The starting design is an 83-residue minibinder that lays two helices against a mostly helical surface of the CipC-like antibiotic response protein from Cytospora.

Target sequence: MVFGFGESKDARDQVYDGQPHEGHTSHELIGSAAGFEAVRLWEKKQREEGKPVEHSTAKELIAAAAGFEVDKLIETKGLDFVDREKAKHQAKRQAEELYNQQYGEREQFHPDHEGPREFQGY

Starting design: SKSERKKLIKRLRKHADRAIQSMIEDADKYIRALKRQLEASEDISEEDADRVVKNVREDMDSNIDFKREQFEEAIDELEKAAQ

Predicted structure:
Amino acid sequence: MVFGFGESKDARDQVYDGQPHEGHTSHELIGSAAGFEAVRLWEKKQREEGKPVEHSTAKELIAAAAGFEVDKLIETKGLDFVDREKAKHQAKRQAEELYNQQYGEREQFHPDHEGPREFQGY
Amino acid sequence: SKSERKKLIKRLRKHADRAIQSMIEDADKYIRALKRQLEASEDISEEDADRVVKNVREDMDSNIDFKREQFEEAIDELEKAAQ
């Protein structure tokens, strides 16, 4: 299951700002949070560098970033009980879906295009 | 038993190796895609592209190294407890 921007933002805030516990944390929650964060950080970097990016390249970048973000999150929050591979799969799917929702109708990613409002305030 | 603790330590080492390798694989995929992005760009010099790649690689390597250190510390503690 893949969340929209509002739900994945809520997942991100719950996981990153909270203290996740085994009884309240699933690979889907961790994956959705990491996927949101990976796209957010990737997009922030692209806007600072000012370069357009083909969709296929952008998707490869955010998928790898999402996988790496899961690893960072598991280690920094002590989430070894979470299935790492399932969380990574979820994160990569979540990142791709968020990217497609925001930019899929465009010819390519362009740093001048408006980003999701959910990425503001971090 | 001592034999069971040694088997547990061996399984933890394998788990640690898999986790670190998974991080390395994702980092390598990111770097390869980043290089393709920068090579396709007409507006970036080779020097600037190399600097961007180097900075991103260093950041990802730092995270991987931190995790390696955490695994080494955990394994060392288990080995001391098993003695």
């Amino acid at each position: 299951m893949v969340f929209g921007f509002g739900e994945s933002k809520d997942a991100r805030d719950q996981v990153y700002d909270g203290q996740p516990h085994e009884g309240h944390t699933s690979h889907e929650l961790i994956g959705s949070a990491a996927g949101f964060e990976a796209v957010r950080l990737w997009e922030k970097k692209q806007r600072e560098e000012g370069k357009p990016v083909e969709h296929s390249t952008a998707k490869e970048l955010i998928a790898a970033a999402a996988g790496f973000e899961v690893d960072k999150l598991i280690e920094t929050k002590g989430l070894d009980f979470v299935d790492r591979e399932k969380a990574k799969h979820q994160a990569k799917r979540q990142a791709e879906e968020l990217y497609n929702q925001q930019y899929g109708e465009r010819e390519q990613f362009h740093p001048d295009h408006e980003g999701p409002r959910e990425f503001q305030g971090y | 038993s001592k034999s069971e603790r040694k088997k547990l330590i061996k399984r933890l080492r394998k788990h640690a190796d898999r986790a670190i390798q998974s991080m390395i694989e994702d980092a390598d995929k990111y770097i390869r895609a980043l290089k393709r992005q920068l090579e396709a760009s007409e507006d970036i010099s080779e020097e600037d592209a190399d600097r961007v790649v180097k900075n991103v690689r260093e950041d990802m390597d730092s995270n991987i190294d931190f995790k390696r250190e955490q695994f080494e510390e955990a394994i060392d503690e288990l080995e001391k407890a098993a003695q």

All structures and binding effects described here are computed, and none has been measured.

Binder helix 1 supplies most of the interface. Its Y30 rests on target W42, L61, A64 and A65, while its D26 and R36 form salt bridges on either side. Target F68 is surrounded by side chains from both helices, including binder M23, A27, M60 and I64. Each mutant is made from the current lead, initially this design, and compared with it.

Bottom line on L8K: improved predicted binding, and a new lead. Neither leucine nor lysine at this helix 1 position keeps a steady contact with the target. Elsewhere, binder A19 picks up target R84 and binder D26 loses its packing against target F68, but these shifts do not clearly explain the gain.

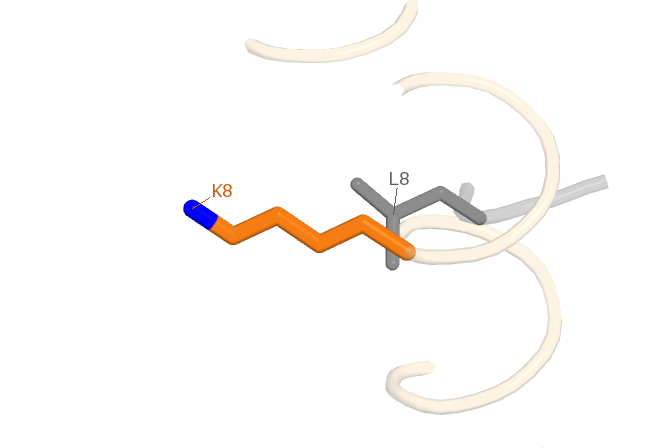
L8K, with the old side chain in gray and the new in orange; target residues, blue in the close-ups, are too distant to appear here. Each close-up shows one of several predicted models, with close polar atoms joined by dashes; only those that persist from model to model count as bonds in the text.

Against this target, the A33Y/R36P mutant is predicted to be a far worse binder than the current lead. In helix 1 of the lead, A33 lies against target E60 and L61, and R36 forms a salt bridge with that same glutamate. The mutant cannot be placed reliably. Crowding by tyrosine, loss of the salt bridge and helix distortion by proline could each contribute.

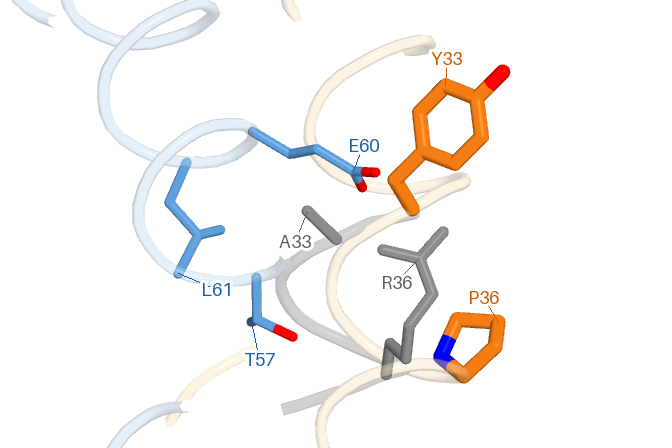
A33Y/R36P, with target T57, E60 and L61.

Per the model, binding after L34F falls far below that of the current lead. The leucine, in helix 1, only grazes target L61, yet with phenylalanine no convincing complex forms. So slight a contact hardly explains the loss, though the larger ring may disturb the packing around it.

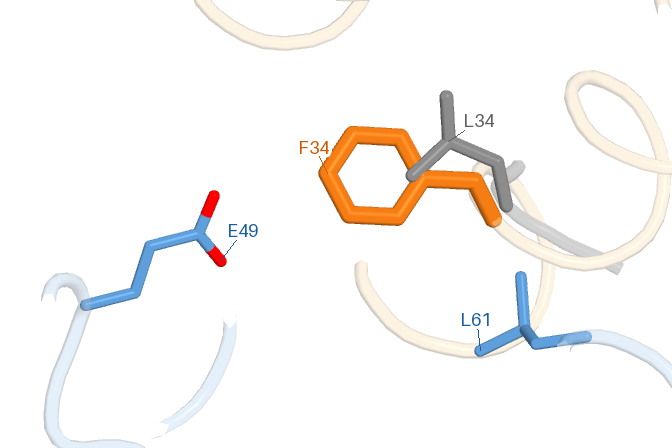
L34F, with target E49 and L61.

In the D26G/A33G mutant, the binder's predicted hold on the target is far weaker. Binder D26 has salt bridges to target K88 and K92 in the lead, and binder A33 touches target E60 and L61; the mutant has no dependable placement. Two glycines remove those side chains and probably loosen helix 1, but their effects cannot be separated.

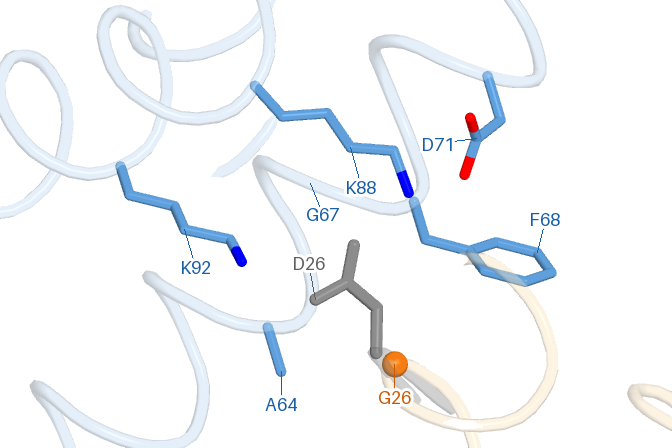
D26G, overlaid on the lead's pose, with target residues including F68, D71, K88 and K92.

A33S is a large loss for predicted binding. The alanine's fit against target E60 and L61 gives way to an uncertain binding mode. Serine adds only a hydroxyl, which suggests that this spot disfavors a partly buried polar group, or needs a residue that better supports the helix.

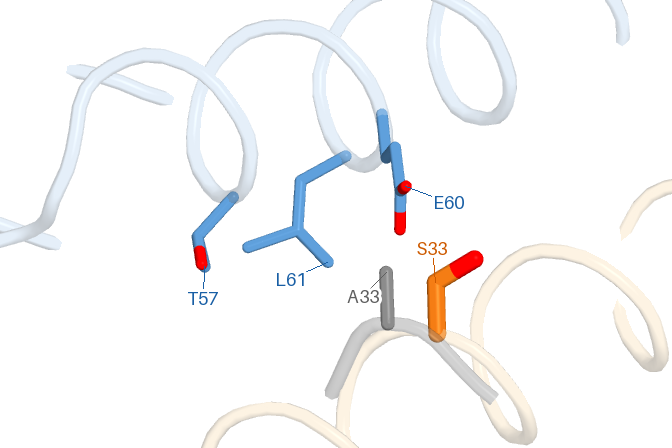
A33S, with target T57, E60 and L61.

Once A19P is introduced, the modelled interaction persists essentially unaltered, and the lead keeps its alanine. Proline leans on target R84 just as alanine does. This part of helix 1 appears to accept a compact nonpolar residue, even one that usually strains a helix.

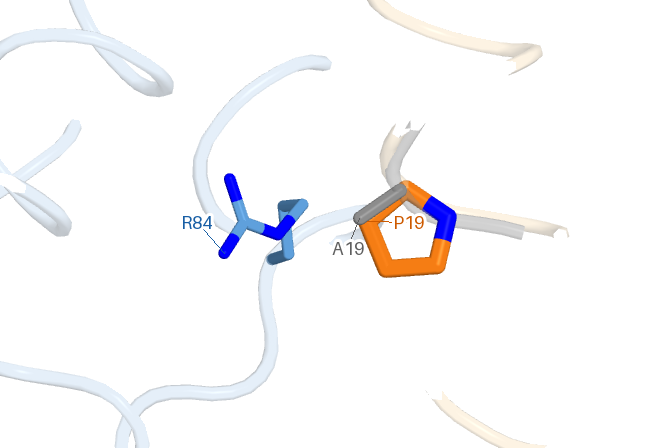
A19P, with target R84.

The verdict on Q70Y is better predicted binding, and it joins L8K in the current lead. The glutamine, in helix 2, only brushes target E75, and the tyrosine has no consistent target contact in this mutant. The contacts therefore leave the improvement unexplained.

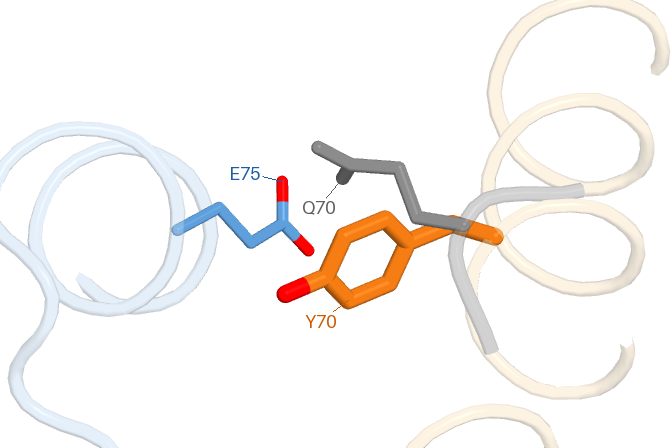
Q70Y, with target E75.

As a binder of this target, the Y30L mutant is expected to be far worse than the current lead. In the lead, this helix 1 tyrosine covers target L61, A64 and F68; with leucine, the binder finds no well-defined position. Hydrophobicity alone seems insufficient, and the patch probably needs the reach and flat face of the ring.

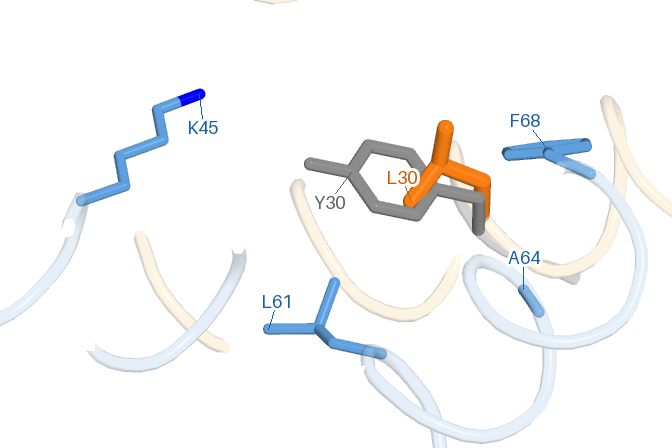
Y30L, overlaid on the lead's pose, with target K45, L61, A64 and F68.

Computed binding after M60F moves neither up nor down to any real extent, so the substitution is not kept. Both side chains reach from helix 2 to target F68, and binder F66 gains a contact with target E75. An aromatic ring apparently offers little here that methionine does not already provide.

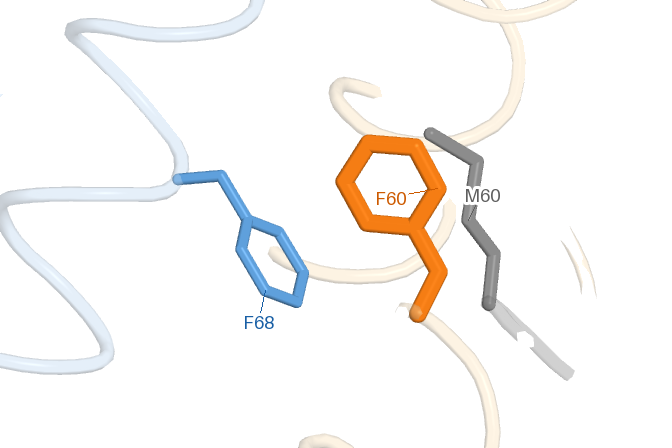
M60F, with target F68.

With A19K, the binder's modelled grip is much weaker. The helix 1 alanine sits against target R84, whereas the lysine mutant cannot be docked with confidence. A long, positively charged side chain plausibly suffers both crowding and repulsion beside target R84 and K88.

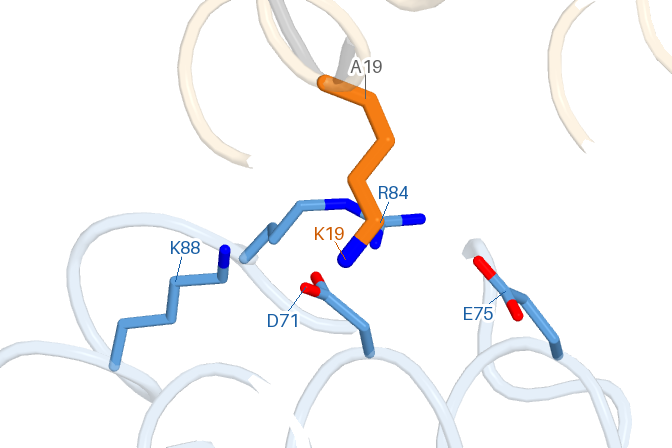
A19K, overlaid on the lead's pose, with target D71, E75, R84 and K88.

D26N/A33V is a predicted gain for binding, and both helix 1 substitutions enter the current lead. Asparagine gives up the salt bridges to target K88 and K92, but it also removes a negative charge beside target D71, and it lies against target G67 and F68. Valine keeps the alanine's contacts with target E60 and L61 while offering more nonpolar surface.

The pose also shifts. Binder S22 gains a hydrogen bond to target D71, and binder Y30 and Q37 meet target W42 and V53, respectively. Binder A19 leaves target R84, and binder K29 is no longer near the like charge of target K92. Reduced repulsion and fuller packing may both help, but neither substitution can be credited alone.

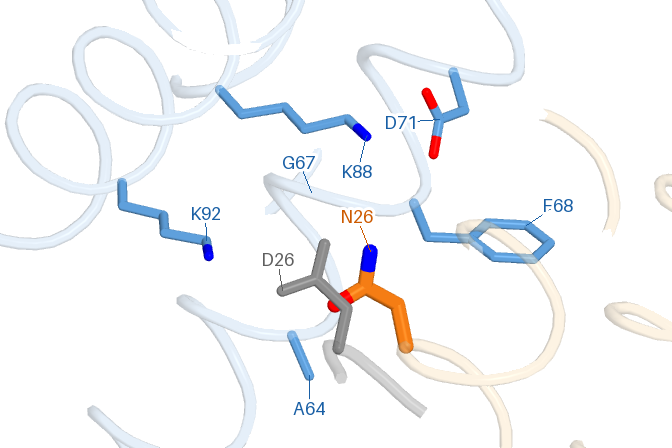
D26N, with target A64, G67, F68, D71, K88 and K92.

Once N63Y/F71Y is introduced into helix 2, the predicted interaction weakens sharply. Binder Y63 retains the asparagine's contacts with target F68 and K72 and adds a hydrogen bond to target T76. Binder Y71 stays against target E75 and now hydrogen-bonds to it, and that glutamate also gains a hydrogen bond from binder H15 and a salt bridge with binder K67. These added contacts do not account for the loss.

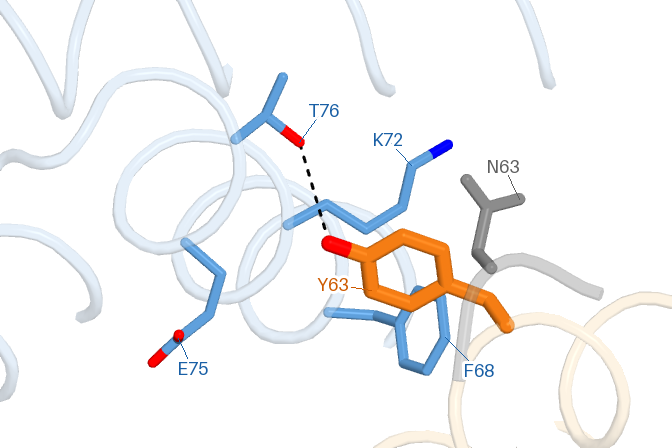
N63Y, with target F68, K72, E75 and T76.

Bottom line on V33P: much poorer predicted binding. Valine nestles against target E60 and L61, while the proline mutant has no trustworthy bound arrangement. Proline lacks the backbone NH used in helical hydrogen bonding and may bend helix 1 where a close fit matters more than at position 19.

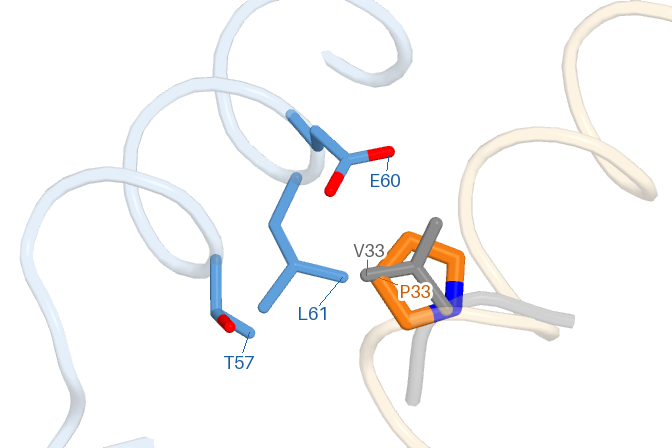
V33P, overlaid on the lead's pose, with target T57, E60 and L61.

The Y30N mutant is modelled as a far worse binder than the current lead. The lead's tyrosine spans target W42, L61, A64 and A65, and without it the binder's placement is unresolved. Short, polar asparagine is unlikely to cover this patch, which agrees with the leucine result in pointing to a need for a large ring.

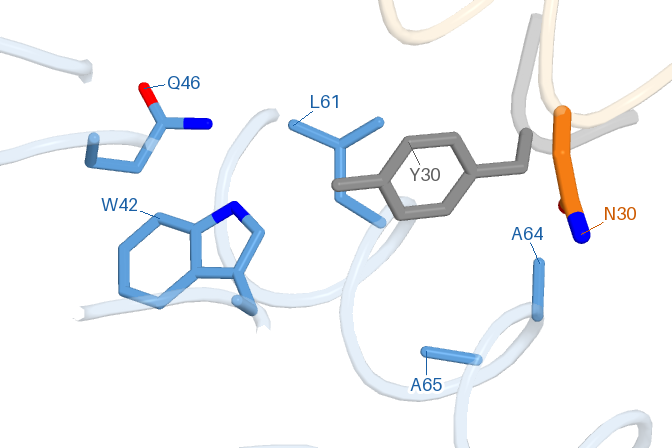
Y30N, overlaid on the lead's pose, with target W42, Q46, L61, A64 and A65.

Per the model, binding after A27P/N63D moves steeply downward. In the lead, A27 in helix 1 and N63 in helix 2 both touch target F68, and the asparagine also meets target K72. No reliable complex emerges for the mutant. Proline may deform the helix, and aspartate may be costly to bury beside an aromatic ring; either or both could be responsible.

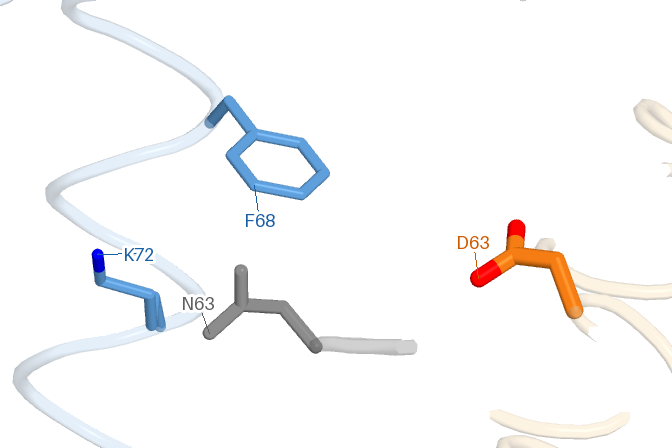
N63D, with target F68 and K72.

In the A19V mutant, the binder's predicted hold is stronger, and it becomes the current lead. Alanine at this stage touches target E75, whereas valine lies against target D71 and R84. A compact, branched side chain probably fills this space better than alanine or proline, without the length and charge of lysine.

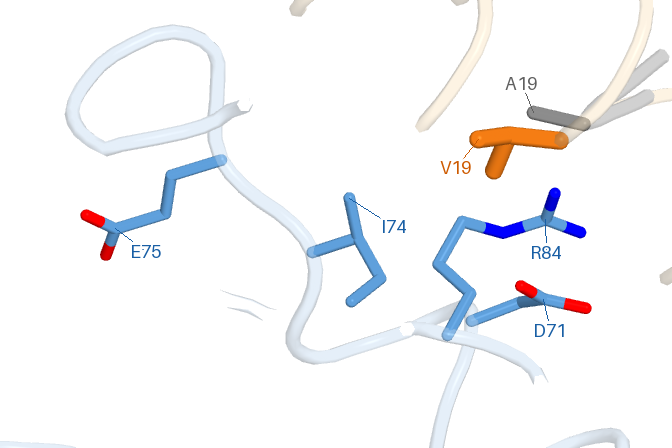
A19V, with target D71, I74, E75 and R84.

V52A is roughly neutral for predicted binding and is not carried forward. The helix 2 valine rests on target E49, which alanine scarcely reaches, and binder S22 gains a hydrogen bond to target R84. Either the valine's contact matters little or the new bond offsets its loss.

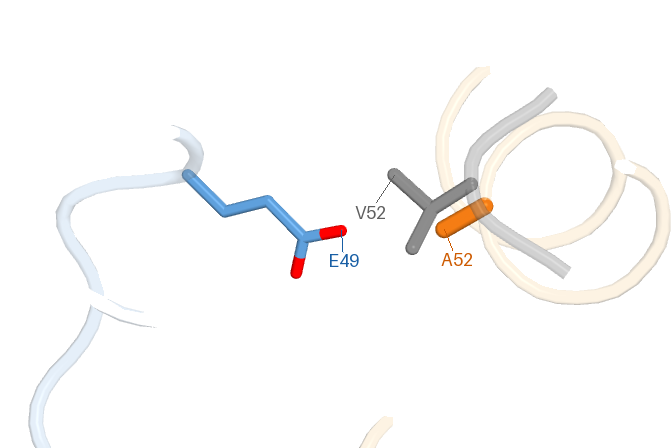
V52A, with target E49.

The best design overall is L8K/A19V/D26N/A33V/Q70Y. Its interface is confidently modelled, and it is predicted to bind far better than the starting design.

Final design: SKSERKKKIKRLRKHADRVIQSMIENADKYIRVLKRQLEASEDISEEDADRVVKNVREDMDSNIDFKREYFEEAIDELEKAAQ

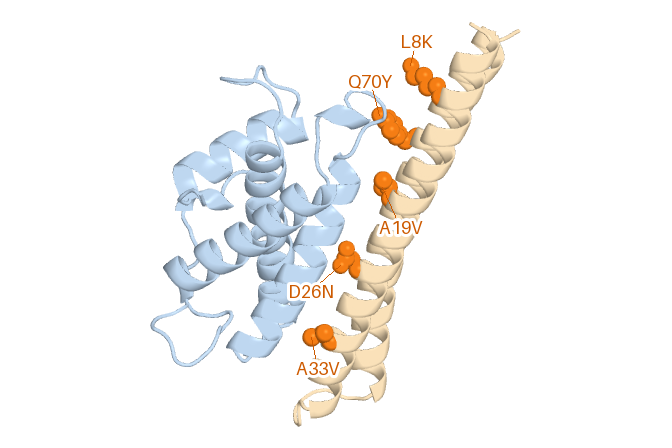
The final complex, with the target in pale blue, the binder in pale orange and the side chains that differ from the start as orange spheres.

The predictions favor a binder that covers two nonpolar areas of this target. Binder Y30 occupies the patch formed by target W42, L61, A64 and A65, where neither leucine nor asparagine can replace it. Binder M23, N26, A27, M60, N63 and I64 enclose target F68, with methionine or phenylalanine serving about equally at 60. Small nonpolar side chains suit binder positions 19 and 33. Valine is favored at 19, and valine at 33 together with neutral asparagine at 26.

Polar contacts border this core in the final model: binder S22 with target D71 and K88, binder R36 with target E60, and binder Q37 with target Q46. Lysine at binder position 8 and tyrosine at 70 are also favored, for less evident reasons, although the tyrosine does reach target E75 and T76 in the final complex.

On the binder, the predictions argue against lysine at 19, serine or proline at 33, and phenylalanine at 34. They also disfavor A33Y/R36P, D26G/A33G, A27P/N63D and N63Y/F71Y as pairs, the last despite its extra hydrogen bonds. Above all, they favor an undistorted helix 1 from position 26 to 36, with tyrosine at 30 and compact, uncharged side chains at 26, 27 and 33.